Engineer: The target is a bacterial DUF1905 domain-containing protein, or one domain of it: MLELNFEAELVEWRGPAPFFFAPIPSDCTGDIRAAAKLASYGWGVIPVTATIDGVAFTTSLFPKDGNYLLPLKVAVRKRHGITVGDRLSIGMSIVPLAV

The starting binder is a nanobody: EVQLVESGGGVVQPGGSLRLSCAASGFPIYLNIMSWVRQAPGKGPEWVSSILVSVDEKMYADSVKGRFTISRDNSKNTLYLQMNSLRPEDTALYYCAKDGGPKGILFRSSQGTLVTVSS

Structure prediction before any mutation:
């Protein structure tokens, strides 16, 4: 099991439609990759449980440019009053699939 | 090799419905933003709908809101577009696309699927 706590600024990733992510610091990438060897669903899918303000949600990491982004869907953003540019304190865990 | 194959197009009367499919291979749609784009004869590409698949967050062009629904089946690695209440102006070649990062829409169709709405 990997457990991380990090700070991230919410960013918008915009094509024709906007989507929103919390970038995971690049110094966490090695630990994430190591944990992913035990947690991957195939195709490189890395399921996680994340926590903001004591409220947990589940998702999967979005790989980008050799690092990872944590997706924040509209329901999560509205629950916590989060907008682009906000700085977030995030807890995240990656649990091996054999658990 | 990345491949996207659309199907489900056809000829339908105004008010009718069609469901488009896009079978993806070479990458998992779950880890991506996927989009539907259409191109009417003699016009440029028009964005229709997008989904951030991992969180099931969906966006629609104003012209299709309430009539079209984007969805997926991750076990089949397949994207769908349910089109209801079709209008003549929905006539177009429809493509699915993989989002290529910060530059926005990527158009990754090999052929598209033609939808014709006419009386």
């Amino acid at each position: 099991m990997l457990e991380l706590n990090f700070e991230a600024e919410l960013v918008e990733w915009r094509g024709p439609a906007p989507f929103f992510f919390a970038p995971i610091p690049s110094d966490c990438t090695g630990d994430i990759r190591a944990a992913a060897k035990l947690a991957s669903y195939g195709w490189g899918v890395i399921p996680v449980t994340a926590t903001i303000d004591g409220v947990a949600f589940t998702t999967s990491l979005f790989p980008k440019d050799g690092n990872y982004l944590l997706p924040l869907k509209v329901a999560v953003r509205k629950r916590h009053g989060i907008t682009v540019g906000d700085r977030l304190s995030i807890g995240m865990s990656i649990v091996p699939l054999a658990v | 090799e990345v491949q996207l194959v659309e199907s489900g197009g056809g000829v339908v009367q105004p008010g009718g419905s069609l469901r488009l499919s896009c079978a993806a291979s070479g990458f998992p749609i779950y880890l991506n933003i996927m989009s539907w784009v259409r191109q009417a004869p003699g016009k440029g590409p028009e964005w229709v709908s997008s989904i951030l698949v991992s969180v099931d967050e969906k966006m629609y062009a104003d012209s299709v809101k309430g009539r079209f629904t984007i969805s997926r089946d991750n076990s089949k690695n397949t994207l769908y577009l349910q089109m209801n209440s079709l209008r003549p102006e929905d006539t177009a070649l429809y493509y699915c696309a993989k989002d290529g990062g910060p530059k926005g829409i990527l158009f990754r169709s090999s052929q598209g699927t033609l939808v014709t709405v006419s009386s």

Where does it sit?

Analyst: Against target strands bearing F21 and F62, and loops including W13 to F19 and W43 to V45. Numbering is sequential along each chain, without an antibody scheme. Nothing here is measured: structures and outcomes alike are computed predictions.

Engineer: Briefly, G100Q in the binder and predicted binding?

Analyst: It improves, and this mutant becomes the best design so far. Glycine only grazes target W13, and glutamine only grazes W13 and K64. The benefit may be indirect: binder D99 now lies against W13 and hydrogen-bonds to it, and binder G104 gains a backbone hydrogen bond with target R14, while binder P102 leaves W13.

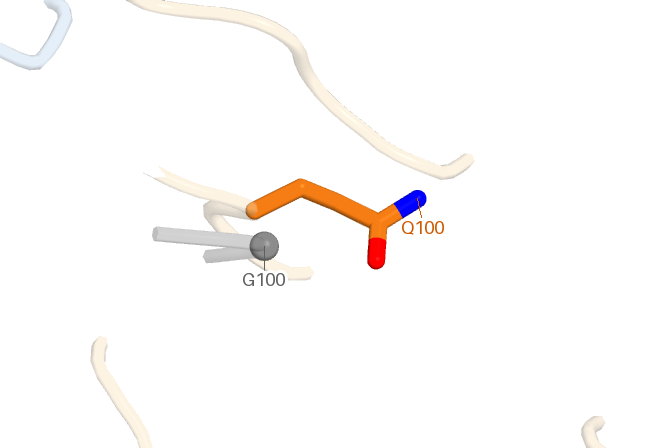
G100Q, with the old side chain gray and the new one orange; target residues, blue in close-ups, are too distant to appear here. Each close-up shows one of several predicted models, with close polar atoms joined by dashes; a bond that most other predictions lack is treated as absent in the text.

Engineer: Is the modelled effect of N32Y on affinity positive, negative or null?

Analyst: Strongly negative. Asparagine just brushes target F62, and with tyrosine the binder cannot be placed reliably. There may be no room for the ring.

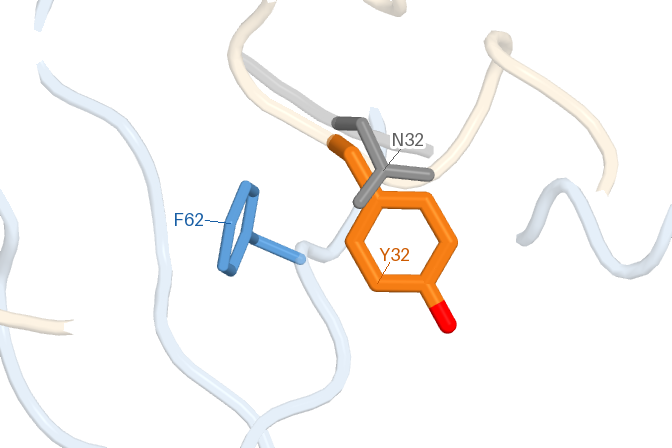
N32Y beside target F62.

Engineer: Is L31G expected to gain affinity?

Analyst: No, predicted affinity falls. Leucine rests against target G44, V45 and P63, whereas glycine only skims F62. Binder V55 picks up target T59, but that apparently cannot repay the lost nonpolar packing.

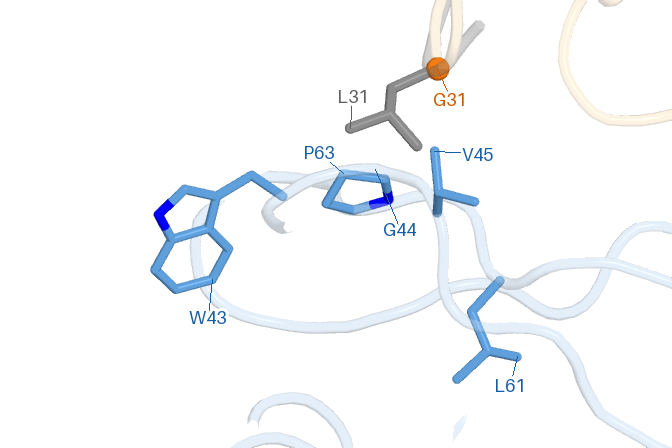
L31G with target W43, G44, V45, L61 and P63.

Engineer: Could you check whether L31W gives the target a stronger partner than the best design so far?

Analyst: A weaker one is predicted, so L31 stays. Tryptophan keeps leucine's contacts, reaches target W43 and hydrogen-bonds to its backbone. Binder V55 also gains a hydrogen bond to target K73. These contacts don't explain the decline.

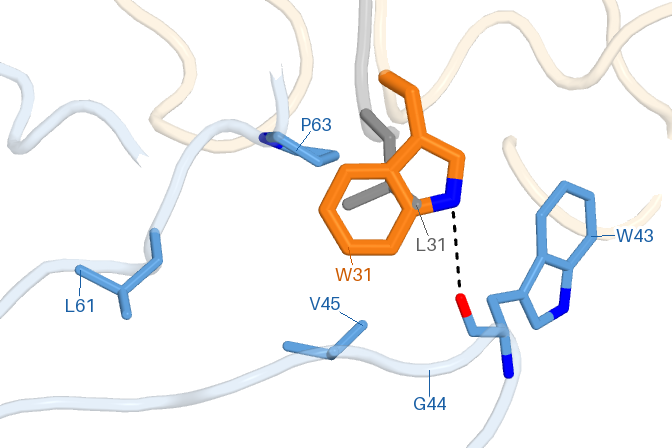
L31W with target W43, G44, V45, L61 and P63.

Engineer: Is the L52F mutant better, worse or the same for binding?

Analyst: Worse, as modelled. Leucine sits among target F19, F21 and F62. Phenylalanine keeps these and adds P71, but binder I33 loses F62. The larger side chain may disturb its neighbor's fit in this aromatic patch.

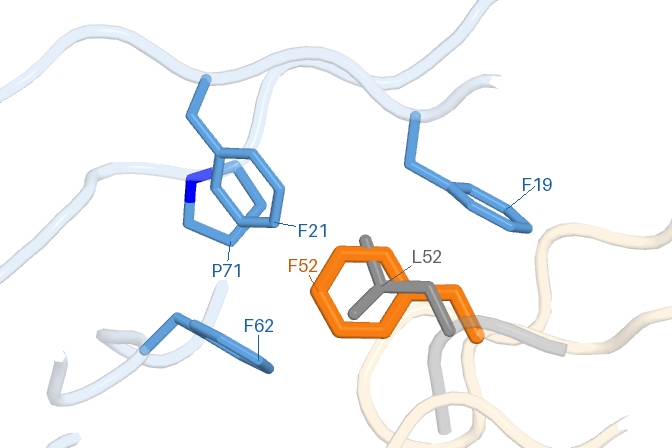
L52F with target F19, F21, F62 and P71.

Engineer: Does D99V reduce the binder's predicted affinity?

Analyst: Yes, it does. Aspartate contacts target W13 and hydrogen-bonds to it, while valine lies against G15 instead. Binder S35 gains a hydrogen bond to the G15 backbone, but binder L106 loses target P16. The missing bond to W13 is a plausible cause.

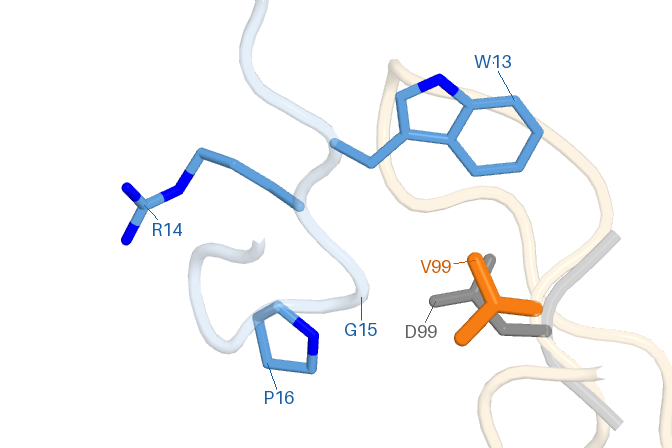
D99V with target W13, R14, G15 and P16.

Engineer: Briefly, Y30V and binding?

Analyst: It improves in the prediction, and V30 joins Q100 in the best design so far. Tyrosine leans on target V45, while valine meets both V45 and W43. Binder P28 also gains W43 and binder L52 gains target P71, though binder L31 loses target G44. A compact side chain may let this loop settle more snugly.

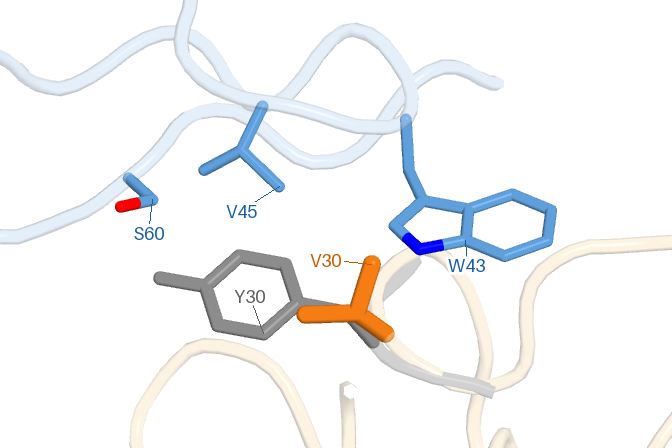
Y30V with target W43, V45 and S60.

Engineer: Is the computed effect of S35Y positive, negative or null?

Analyst: Negative, by a wide margin. Tyrosine turns serine's marginal contact with target P16 into a full one, but binder M59 loses target P18. The added bulk may displace this proline-rich loop.

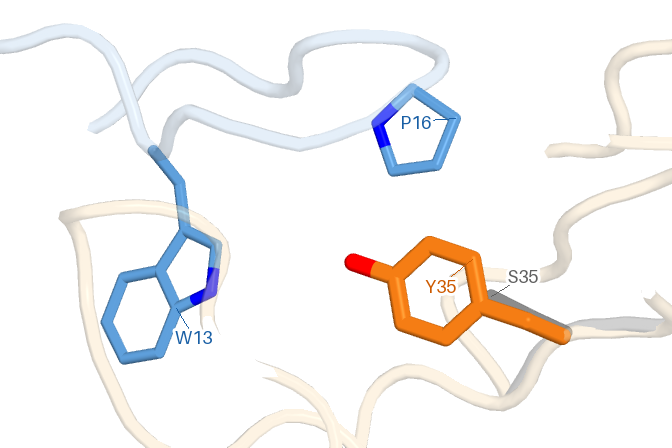
S35Y with target W13 and P16.

Engineer: Is L52Y a gain-of-affinity replacement?

Analyst: No, predicted affinity drops sharply. Tyrosine retains leucine's contacts with target F19, F21, F62 and P71, and adds a hydrogen bond to the S60 backbone. As with phenylalanine, size may be the trouble, and burying a hydroxyl could cost more than its bond returns.

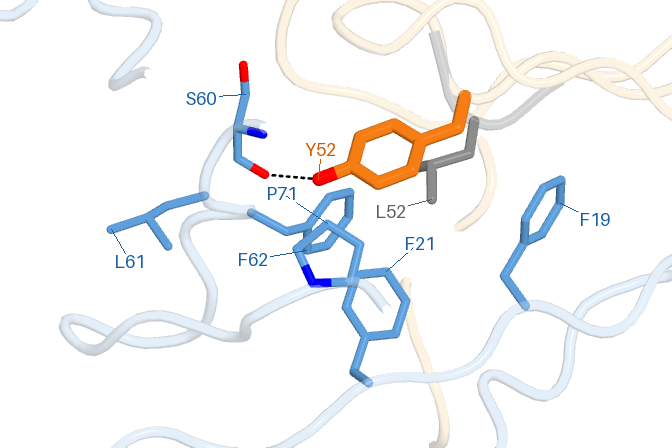
L52Y with target F19, F21, S60, F62 and P71.

Engineer: Would E57R give the target a stronger partner?

Analyst: No, a much weaker one is expected. Glutamate lies along target F19 and K73, hydrogen-bonds to the V74 backbone and forms a salt bridge with R77. Arginine yields no trustworthy bound arrangement, probably because it brings positive charge toward K73 and R77.

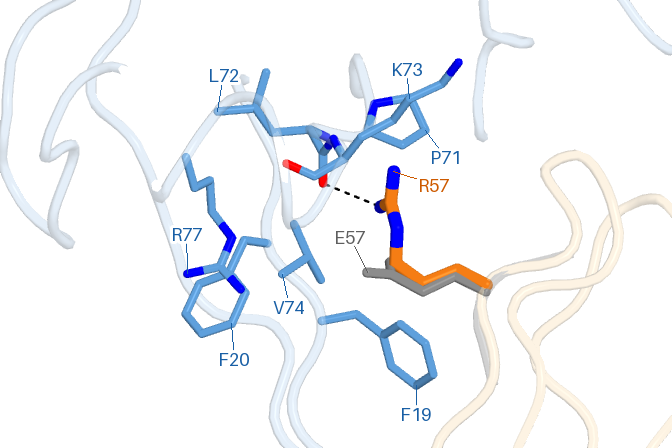
E57R with target residues including F19, K73, V74 and R77.

Engineer: Is D99M better, worse or the same as the best design so far?

Analyst: Worse for predicted binding. Methionine still touches target W13 but lacks aspartate's hydrogen bond. Even with a new backbone bond between binder P102 and target R14, nonpolar contact seems a poor substitute.

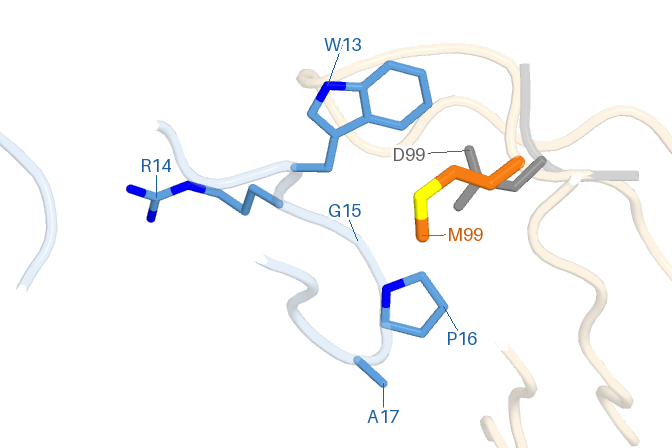
D99M with target W13 through A17.

Engineer: Does L106Y reduce affinity?

Analyst: Yes, according to the prediction. Leucine rests on target P16, while tyrosine finds no lasting contact. Binder I105 takes over P16, but binder D99 loses its hold on target W13, so part of the cost may be indirect.

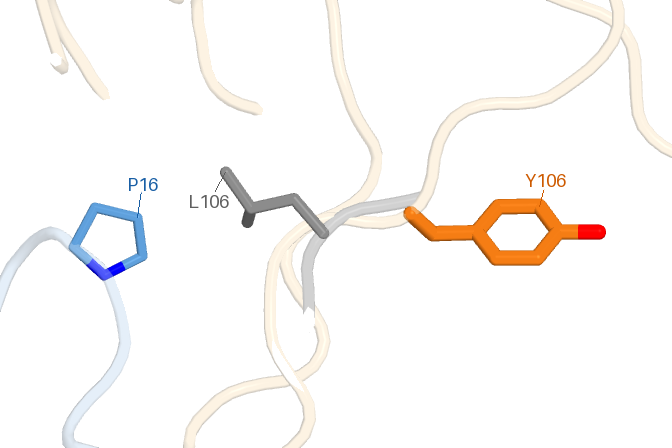
L106Y beside target P16.

Engineer: Briefly, P102Q and modelled binding?

Analyst: It improves, and Q102 is carried forward. Proline contacts target W13 in this comparison, though that contact comes and goes between models. Glutamine has no consistent target partner, so the contacts leave the gain unexplained.

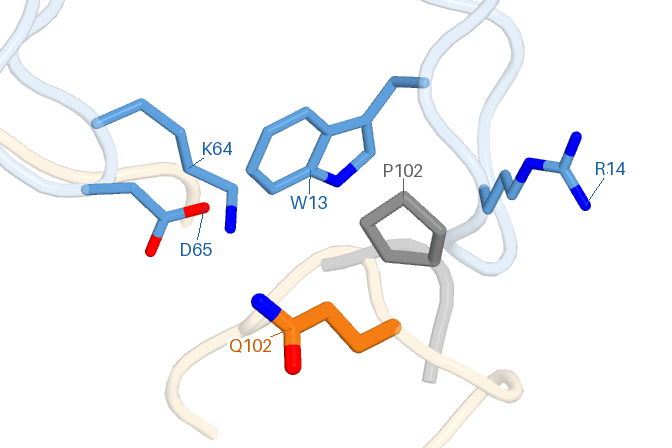
P102Q with target W13, R14, K64 and D65.

Engineer: Is the effect of D99L on predicted affinity positive, negative or null?

Analyst: Strongly negative. Leucine gives up the hydrogen bond to target W13 and only grazes W13, G15 and P16. Binder Q102 reaches W13, but binder I33 loses both W13 and target F21. Valine, methionine and leucine all lack that bond, which suggests it matters.

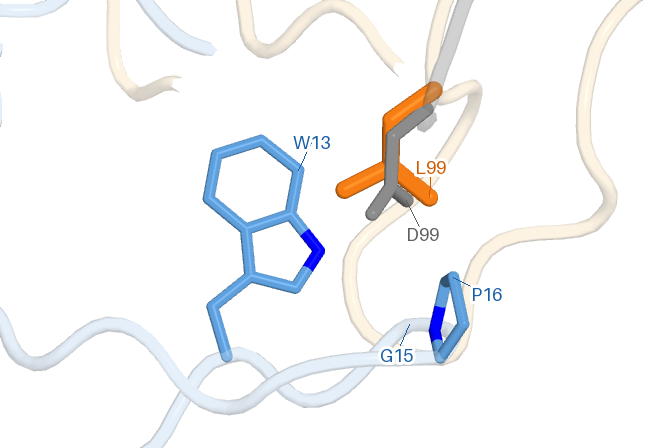
D99L with target W13, G15 and P16.

Engineer: Does I33L bring a gain in affinity?

Analyst: No, computed affinity decreases. Isoleucine spans target W13, F19, F21 and F62, and leucine misses F21. The two are the same size, so the position of the branch probably governs the fit.

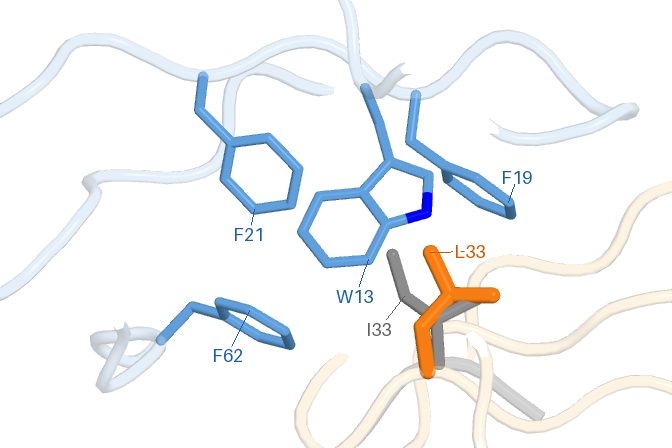
I33L with target W13, F19, F21 and F62.

Engineer: Could you check whether L52K makes a stronger partner?

Analyst: A far weaker one is predicted. Leucine nestles against target F19, F21, F62 and P71, while the lysine mutant has no dependable placement. Burying a charge among those nonpolar rings is likely to be costly.

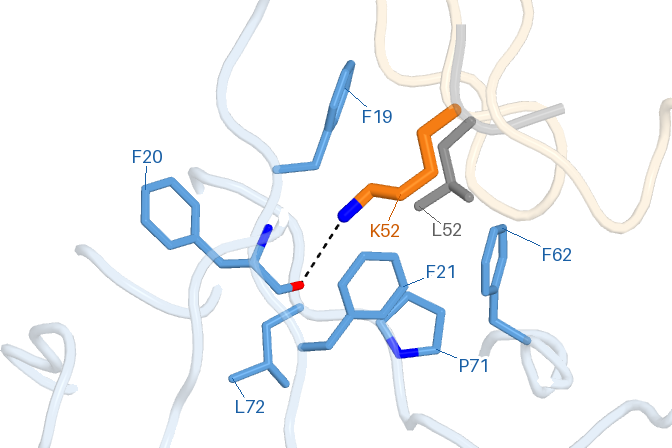
L52K with target residues including F19, F21, F62 and P71.

Engineer: Which design ranks best overall?

Analyst: The one combining Y30V, G100Q and P102Q. Its predicted binding is far better than the start's, with moderate confidence in the modelled interface. Its sequence is: EVQLVESGGGVVQPGGSLRLSCAASGFPIVLNIMSWVRQAPGKGPEWVSSILVSVDEKMYADSVKGRFTISRDNSKNTLYLQMNSLRPEDTALYYCAKDQGQKGILFRSSQGTLVTVSS

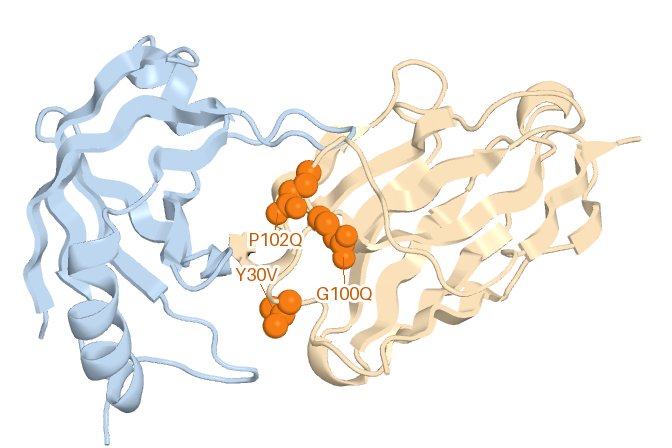
The whole final complex, with the target pale blue, the binder pale orange and side chains that differ from the start as orange spheres.

Engineer: What does this target want from a binder?

Analyst: The predictions favor branched, nonpolar side chains against target F19, F21 and F62, specifically binder I33 and L52. They also favor two acids: binder D99, hydrogen-bonded to target W13, and binder E57, beside target K73 and bonded to the V74 backbone. Its salt bridge to target R77 is absent from the final model, so that pairing is less certain.

Around this core, binder P28, V30 and L31 cover target W43, V45 and P63, with valine preferred to tyrosine at 30 and leucine to glycine or tryptophan at 31. Binder W47, S50, M59 and L106 line the target loop from P16 to F19, and binder V55 meets target T59 and K73. Glutamine is favored at binder 100 and 102 despite little direct contact.

On the binder, the predictions argue against aromatic replacements at 32, 35, 52 and 106, positive charge at 52 or 57, and nonpolar side chains at 99. An added contact is not enough in itself, since several mutants gain one and still rank lower.